The target was a bleomycin resistance protein from Actinomycetota. Its binding site comprised several strands and their adjoining loops, presenting aromatic rings, charged side chains and exposed backbone.

Target sequence: MIGRSLGHIVPHMILPVADMAAAMAFYRGLGFDVEAHSDTYAWVRHRGHEILHLDLVPELDTATNPVTGYLHVRDADAWHREWADQPTLTPIVDQPWDMREFTLTDPSGNTLRVGHNR

The starting design, a 94-residue minibinder: DDMSVSYNDLEAMLEFLKENIDDEEIADEVVSLLEEMLATDDEEEAIELLKKVNKILKEYFEDDDDFQTLAIFSVVNQIGYLKIDKLKAEKKAQ

A model of the two together, with the target as the first chain:
């Protein structure tokens, strides 16, 4: 298992969320598996792999939340079509660094960038 | 940046790349280019360096979509976006 080599560190995005129940419902609605670790911490998984964590920050100012994350996928167009009903979904675009990407924003103001190499 | 996000441990992200790109020459080149990108204050140079890293990795991994491969691209581009966003914010503040 390549991703389990000895001695490596796997960084995870930890997203602050203002309302844990709303955040868990949002990521489940995107099609992810979401498991509460505690009342204040949850794991988001895709195909058995943790892709991000959620951490409850009740005082989070969701209107000015600067947090962003990036999820690299095989086919950003396919994910864009899957999430077409999401109101914060941006048009998919080609960036100058040869990434094809779009964004969406969760209820806590976290911006997720989703992309692949052209 | 003085961000409160936990994914922003740059040292851990660079160590992840060193340990998880199996070809040492590719890993060293990618990390060296990312360090060069992080050192510049020129947005266009940063974009060109990130583009070069992505090209190297795309040629190395081709169509591989294993979880570890996708995680490598996610880490590289998170580093790139943190830098490019910082440079854009600095330019806007002028």
């Amino acid at each position: 298992m390549i991703g389990r080599s000895l001695g490596h560190i796997v960084p995870h995005m930890i997203l602050p969320v203002a309302d844990m129940a709303a955040a868990m419902a949002f990521y489940r609605g995107l099609g992810f598996d979401v498991e509460a670790h505690s009342d204040t911490y949850a794991w988001v998984r895709h195909r058995g792999h943790e892709i991000l964590h959620l951490d409850l920050v009740p005082e989070l100012d969701t209107a000015t939340n600067p947090v962003t994350g990036y999820l690299h996928v095989r086919d950003a167009d396919a994910w864009h079509r899957e999430w077409a009903d999401q109101p914060t979904l941006t048009p998919i675009v080609d960036q100058p660094w040869d990434m094809r990407e779009f964004t969406l924003t969760d209820p806590s103001g976290n911006t997720l960038r989703v992309g692949h190499n052209r | 940046d003085d961000m409160s996000v936990s994914y922003n441990d740059l040292e851990a992200m660079l160590e992840f790349l060193k340990e998880n790109i199996d070809d040492e020459e590719i890993a060293d080149e990618v990390v060296s280019l990312l360090e060069e990108m992080l050192a510049t204050d020129d947005e266009e140079e940063a974009i060109e360096l990130l583009k070069k890293v992505n090209k190297i990795l795309k040629e190395y991994f081709e169509d591989d979509d294993d979880f570890q491969t996708l995680a490598i691209f996610s880490v590289v581009n998170q580093i790139g976006y943190l830098k490019i966003d910082k440079l854009k914010a600095e330019k806007k503040a002028q």

All structures and outcomes described here were computed, and none was measured. Each trial was made on the best design so far, called the reference, and compared with it.

Trial 1 combined M13V and K51E. The binder's M13, in helix 1, lay against target P11, and its K51, in helix 3, against target W97 and D98. The variant was predicted to bind worse and was dropped. No reliable pose emerged. Valine may have been too short, or glutamate repelled by D98, but the edits were not tested apart.

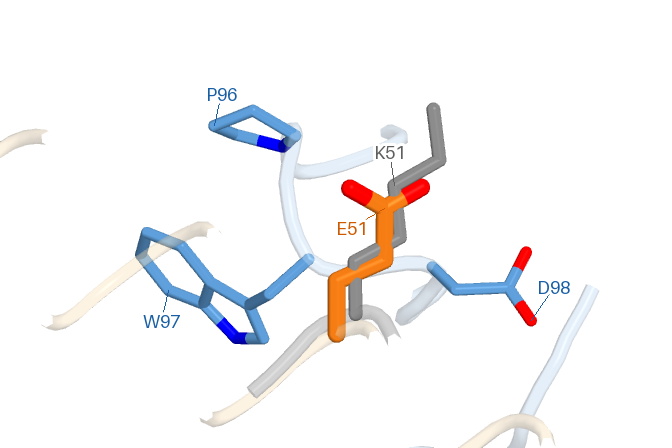
K51E near target P96, W97 and D98, with the old side chain gray, the new one orange and target residues blue. Dashes in these pictures mark polar contacts in a single prediction; the discussion ignores those that don't recur across predictions.

Trial 2 made Y81T in helix 4. The tyrosine had touched target Y70, W97, E101 and R113, hydrogen bonding to W97 and E101. The modelled interaction got much stronger, and this became the reference. Threonine gave up those bonds but still met Y70, W97 and R113. Meanwhile, binder N54 bonded to the backbone of target W97, and binder N54 and F73 reached target M99. Removing a bulky ring probably let both helices settle closer.

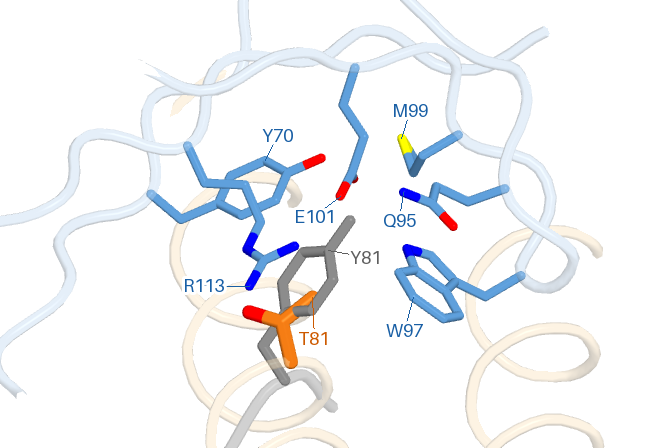
Y81T among target Y70, W97, E101 and R113.

Trial 3 changed loop positions with D9H and D65W. Binder D9 had no lasting target partner, while D65 formed a salt bridge with target R74. The pair was predicted to impair binding severely and was discarded. Tryptophan touched R74 without pairing its charge, the pose moved, and binder Q78 and T81 lost hold of target Y70. Added bulk or lost negative charge may have displaced helix 4.

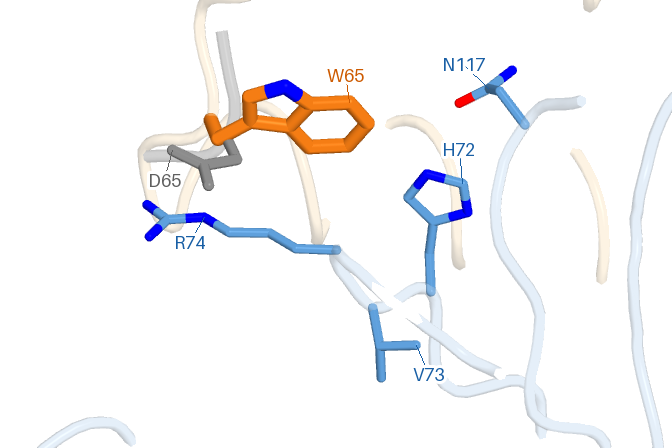
D65W beside target H72, V73 and R74.

Trial 4 paired E15Q, at a helix 1 position without steady contact, with T81L, where threonine met target Y70, W97 and R113. Predicted binding was far worse, so the reference stood. Leucine touched target T68 and R113 instead, and binder F73 parted from target M99. The larger side chain plausibly undid the close fit, though E15Q may have contributed.

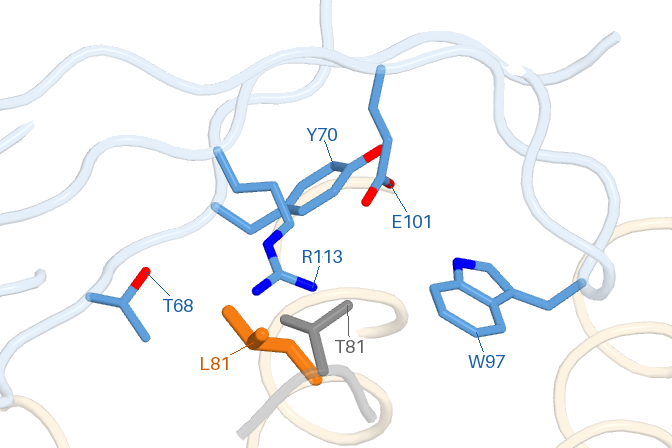
T81L near target T68, Y70, W97 and R113.

Trial 5 introduced I47L and S74T. Binder I47, in helix 3, rested on target P96 and W97, and S74, in helix 4, hydrogen bonded to the backbone of target H72. The modelled interaction got much weaker, and neither edit was kept. The variant could not be placed with confidence. Both edits preserved chemical character but changed branching, suggesting that shape mattered at one or both sites.

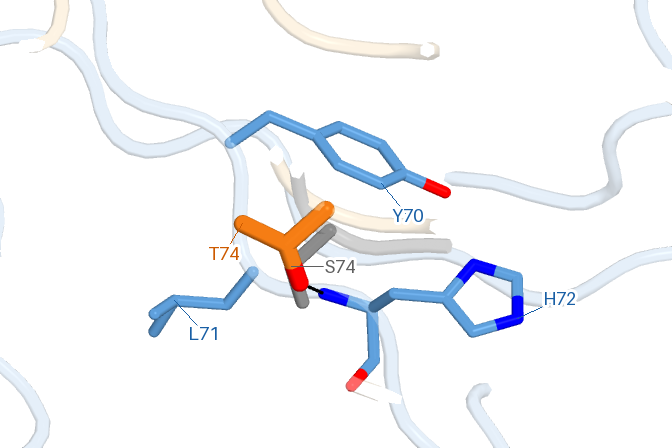
S74T alongside target Y70, L71 and H72.

Trial 6 made N77I and T81D in helix 4. The asparagine had touched target Y70 and M99, and the threonine Y70, W97 and R113. This design was predicted to bind far worse and was set aside. It gave no dependable pose. Burying a carboxylate among aromatic rings could have been costly, as could fitting isoleucine into asparagine's space.

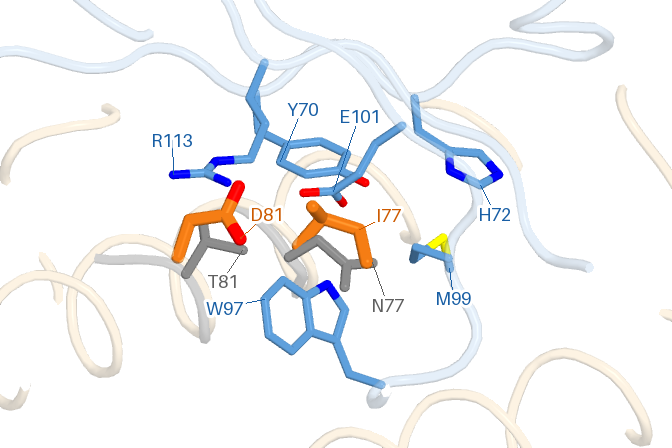
T81D and N77I, overlaid on the earlier pose, near target Y70, W97, M99 and R113.

Trial 7 combined F16A and D85R. Binder F16, in helix 1, covered target V10 and P11, while D85, in helix 4, paired with target R113. Together they were predicted to impair binding greatly, and both were dropped. Alanine retained only P11, and arginine merely grazed target P66, T68 and R113. Binder T81 also lost target Y70 and W97. Reduced hydrophobic cover and a reversed charge probably outweighed new contacts with target I9.

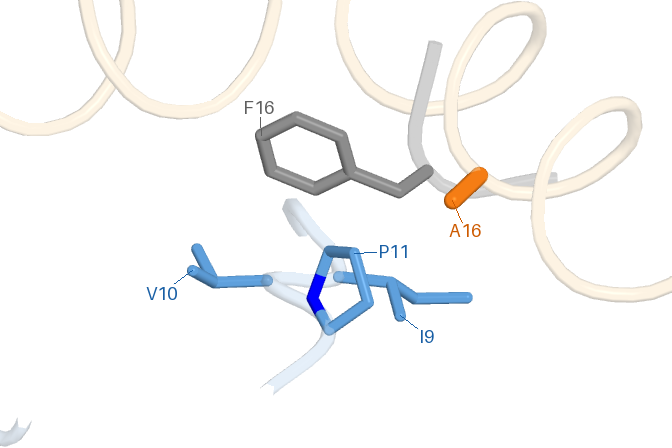
F16A beside target I9, V10 and P11.

Trial 8 tested F67W in helix 4, where phenylalanine leaned on target H49. Predicted binding was essentially unchanged, and F67 stayed. Tryptophan reached target H46, H49 and I51 and hydrogen bonded to H49. The contacts did not explain why this broader footprint brought no gain.

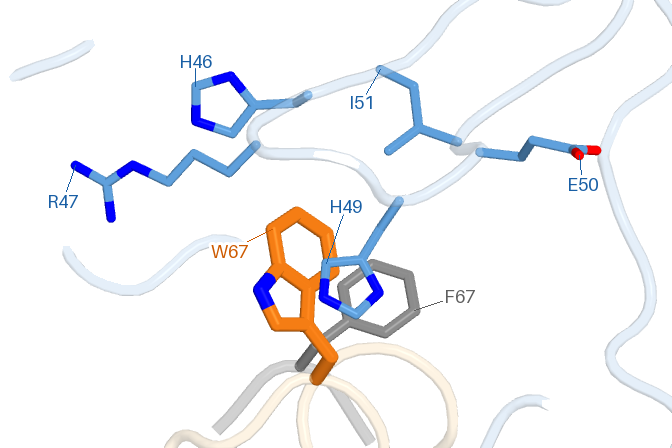
F67W near target H46, H49 and I51.

Trial 9 made F67N and T81M, replacing the ring against target H49 and the threonine against target Y70, W97 and R113. The modelled interaction weakened sharply, leaving the reference in place. Asparagine hydrogen bonded to H49. Methionine extended toward target T68 and G69 but missed W97, and binder F73 again lost target M99. The resemblance to T81L suggested crowding at position 81, although F67N was not ruled out.

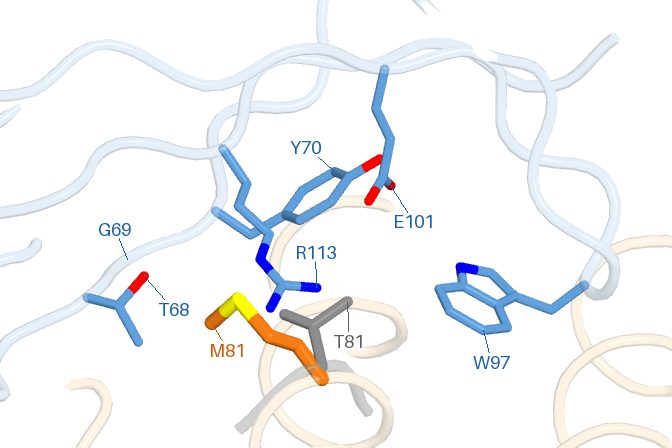
T81M among target T68, G69, Y70, W97 and R113.

Trial 10 introduced A71Q and F73W in helix 4. The alanine had no regular partner, and the phenylalanine lay against target H72 and M99. The variant was predicted to bind better, and both edits were carried forward. Glutamine hydrogen bonded to the backbone of target P11. Tryptophan kept the old contacts and added target N117, which binder K58 released. Longer reach at either position could have supplied the gain.

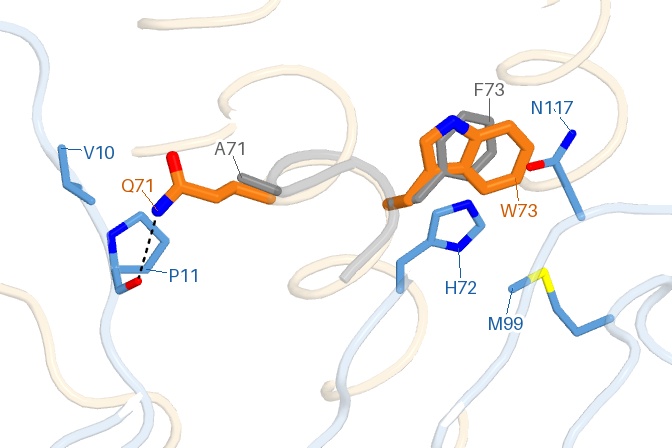
F73W and A71Q with target P11, H72, M99 and N117.

Trial 11 paired N54M in helix 3 with Q68N in helix 4. Binder N54 had bonded to the backbone of target W97 and touched M99, whereas Q68 made no persistent contact. The modelled interaction got weaker, and the pair was rejected. Methionine still touched W97 and M99, binder N68 stayed free, and binder T81 lost W97. Losing the bond to the backbone was a likely cost, despite a new one between binder N77 and target H72.

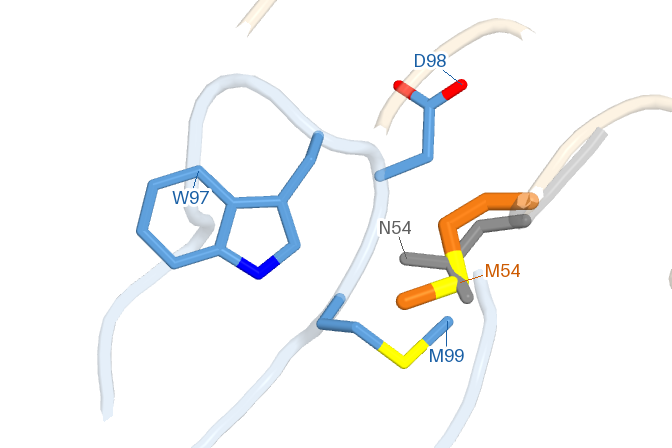
N54M beside target W97, D98 and M99.

Trial 12 combined D65P and Q78I. The loop aspartate had paired with target R74, and the helix 4 glutamine had hydrogen bonded to the backbone of target T68 and Y70. These edits were predicted to impair binding and were not retained. Proline touched R74 while binder D64 took over the salt bridge. Isoleucine lay along the same strand, but its side chain could not hydrogen bond, which seemed the likelier cause.

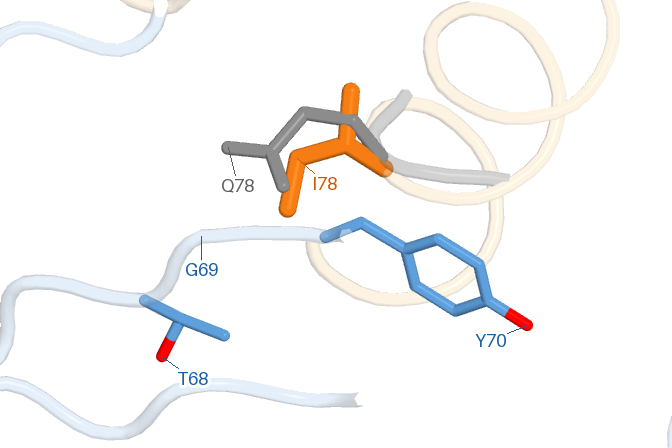
Q78I along target T68, G69 and Y70.

Trial 13 made F67L and N77T. In the reference, binder F67 touched target H49 and I51, and binder N77 touched target Y70 and M99. The design was predicted to bind much worse and was discarded. Leucine kept only H49 and threonine only Y70, while binder N54 and W73 also lost M99. Uncovering that methionine may have mattered most, though neither edit was isolated.

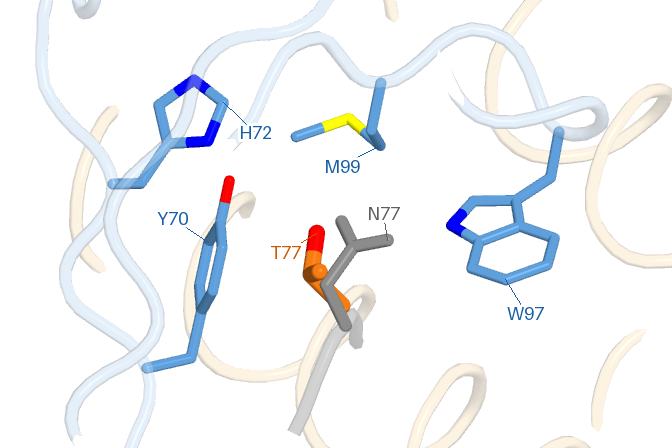
N77T near target Y70, H72, W97 and M99.

Trial 14 introduced the loop edits Y7W and D65E. Binder Y7 had contacted target P11, H12 and M13, with a main-chain hydrogen bond to H12, and D65 had paired with target R74. The modelled interaction stayed about as strong, and the reference was kept. Glutamate preserved the salt bridge, as its charge allowed. Tryptophan made no stable contact, and why that loss cost so little was unclear.

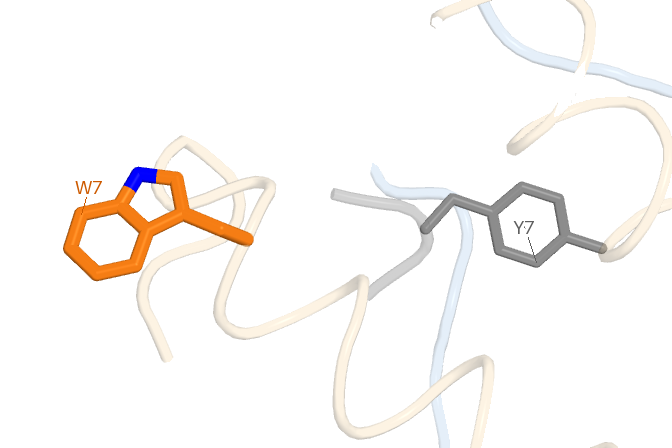
Y7W, with the old binder overlaid on the new pose and no target residue near enough to draw.

Trial 15 paired S6T in the binder's strand with E62H in a loop. The serine had only brushed target H12 and I14, and the glutamate target N117. Predicted binding hardly moved, and neither edit was adopted. Threonine grazed I14 and histidine found no steady partner, consistent with both side chains being peripheral.

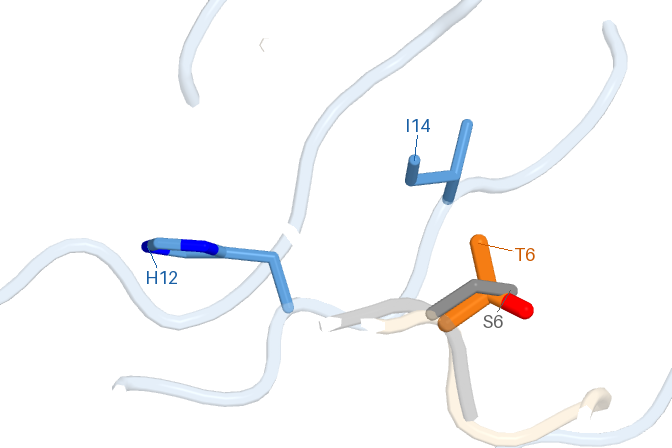
S6T beside target H12 and I14.

Trial 16 combined N20A in helix 1 with L70H in helix 4. The asparagine had lightly touched target I9, and the leucine target H72. The pair was predicted to improve binding and entered the reference. Alanine made no lasting contact, but histidine hydrogen bonded to H72 and lay against target V73 and R74. A polar ring probably suited this partly polar patch, although N20A could have shared the credit.

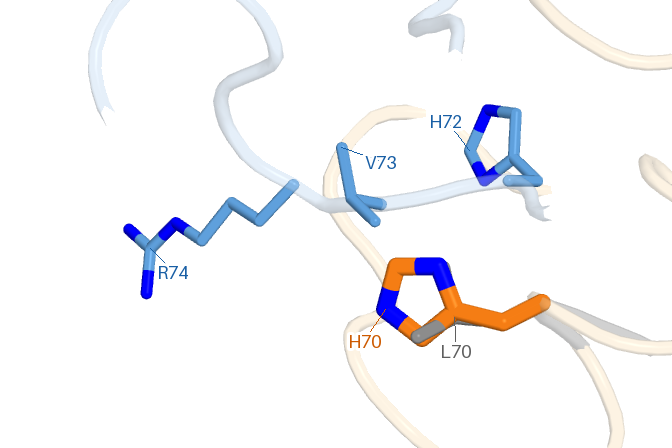
L70H with target H72, V73 and R74.

Trial 17 made D1W and M3V at the binder's N terminus. The aspartate had skimmed target L6, G7 and H8, and the methionine's backbone had paired with that of target H8 and V10. The variant was predicted to bind about equally well and was not taken up. The same contacts persisted, presumably because this strand pairing depended little on the side chain.

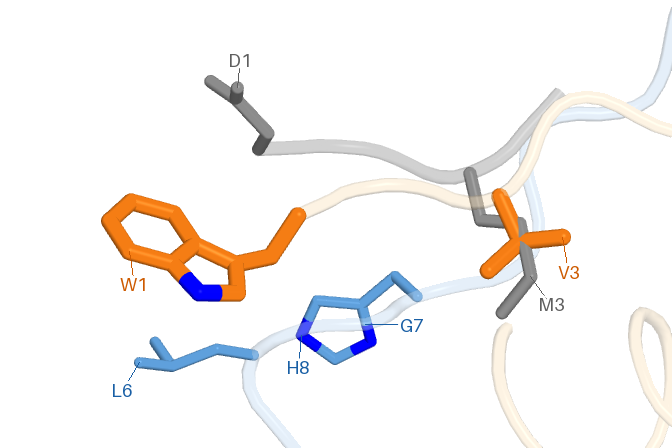
M3V and D1W near target L6, G7 and H8.

The best design overall came from trial 16 and carried N20A, L70H, A71Q, F73W and Y81T. It was predicted to bind far better than the start, with a confidently modelled interface.

Final sequence: DDMSVSYNDLEAMLEFLKEAIDDEEIADEVVSLLEEMLATDDEEEAIELLKKVNKILKEYFEDDDDFQTHQIWSVVNQIGTLKIDKLKAEKKAQ

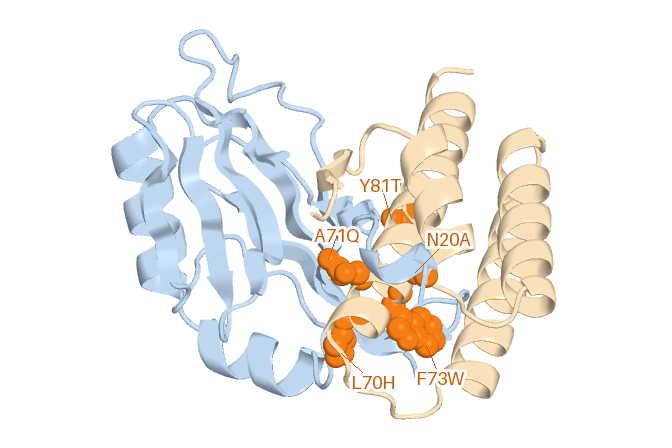
The final complex, with the target pale blue, the binder pale orange and side chains that differ from the start as orange spheres.

The predictions favored an interface built around the binder's helix 4. The clearest preference was for small, uncharged threonine at position 81, facing target W97 and R113. Tyrosine there was predicted to bind far worse, as were designs with leucine, methionine or aspartate, though each of those carried another edit. Along that helix, the favored set included histidine at 70, glutamine at 71, tryptophan at 73 and asparagine at 77, together covering target P11, H72 and M99. Binder S74 and Q78, with N54 from helix 3, supplied polar side chains for exposed target backbone.

Around this core, the preferred designs kept hydrophobic F16 and I47 against target P11 and W97, an aromatic ring at 67, acidic residues near target R74 and R113, and an N-terminal strand paired with the target's backbone. Largely on the evidence of paired edits, the predictions argued against uncovering target M99, replacing backbone-bonding side chains with hydrophobic ones, or reversing interface charges.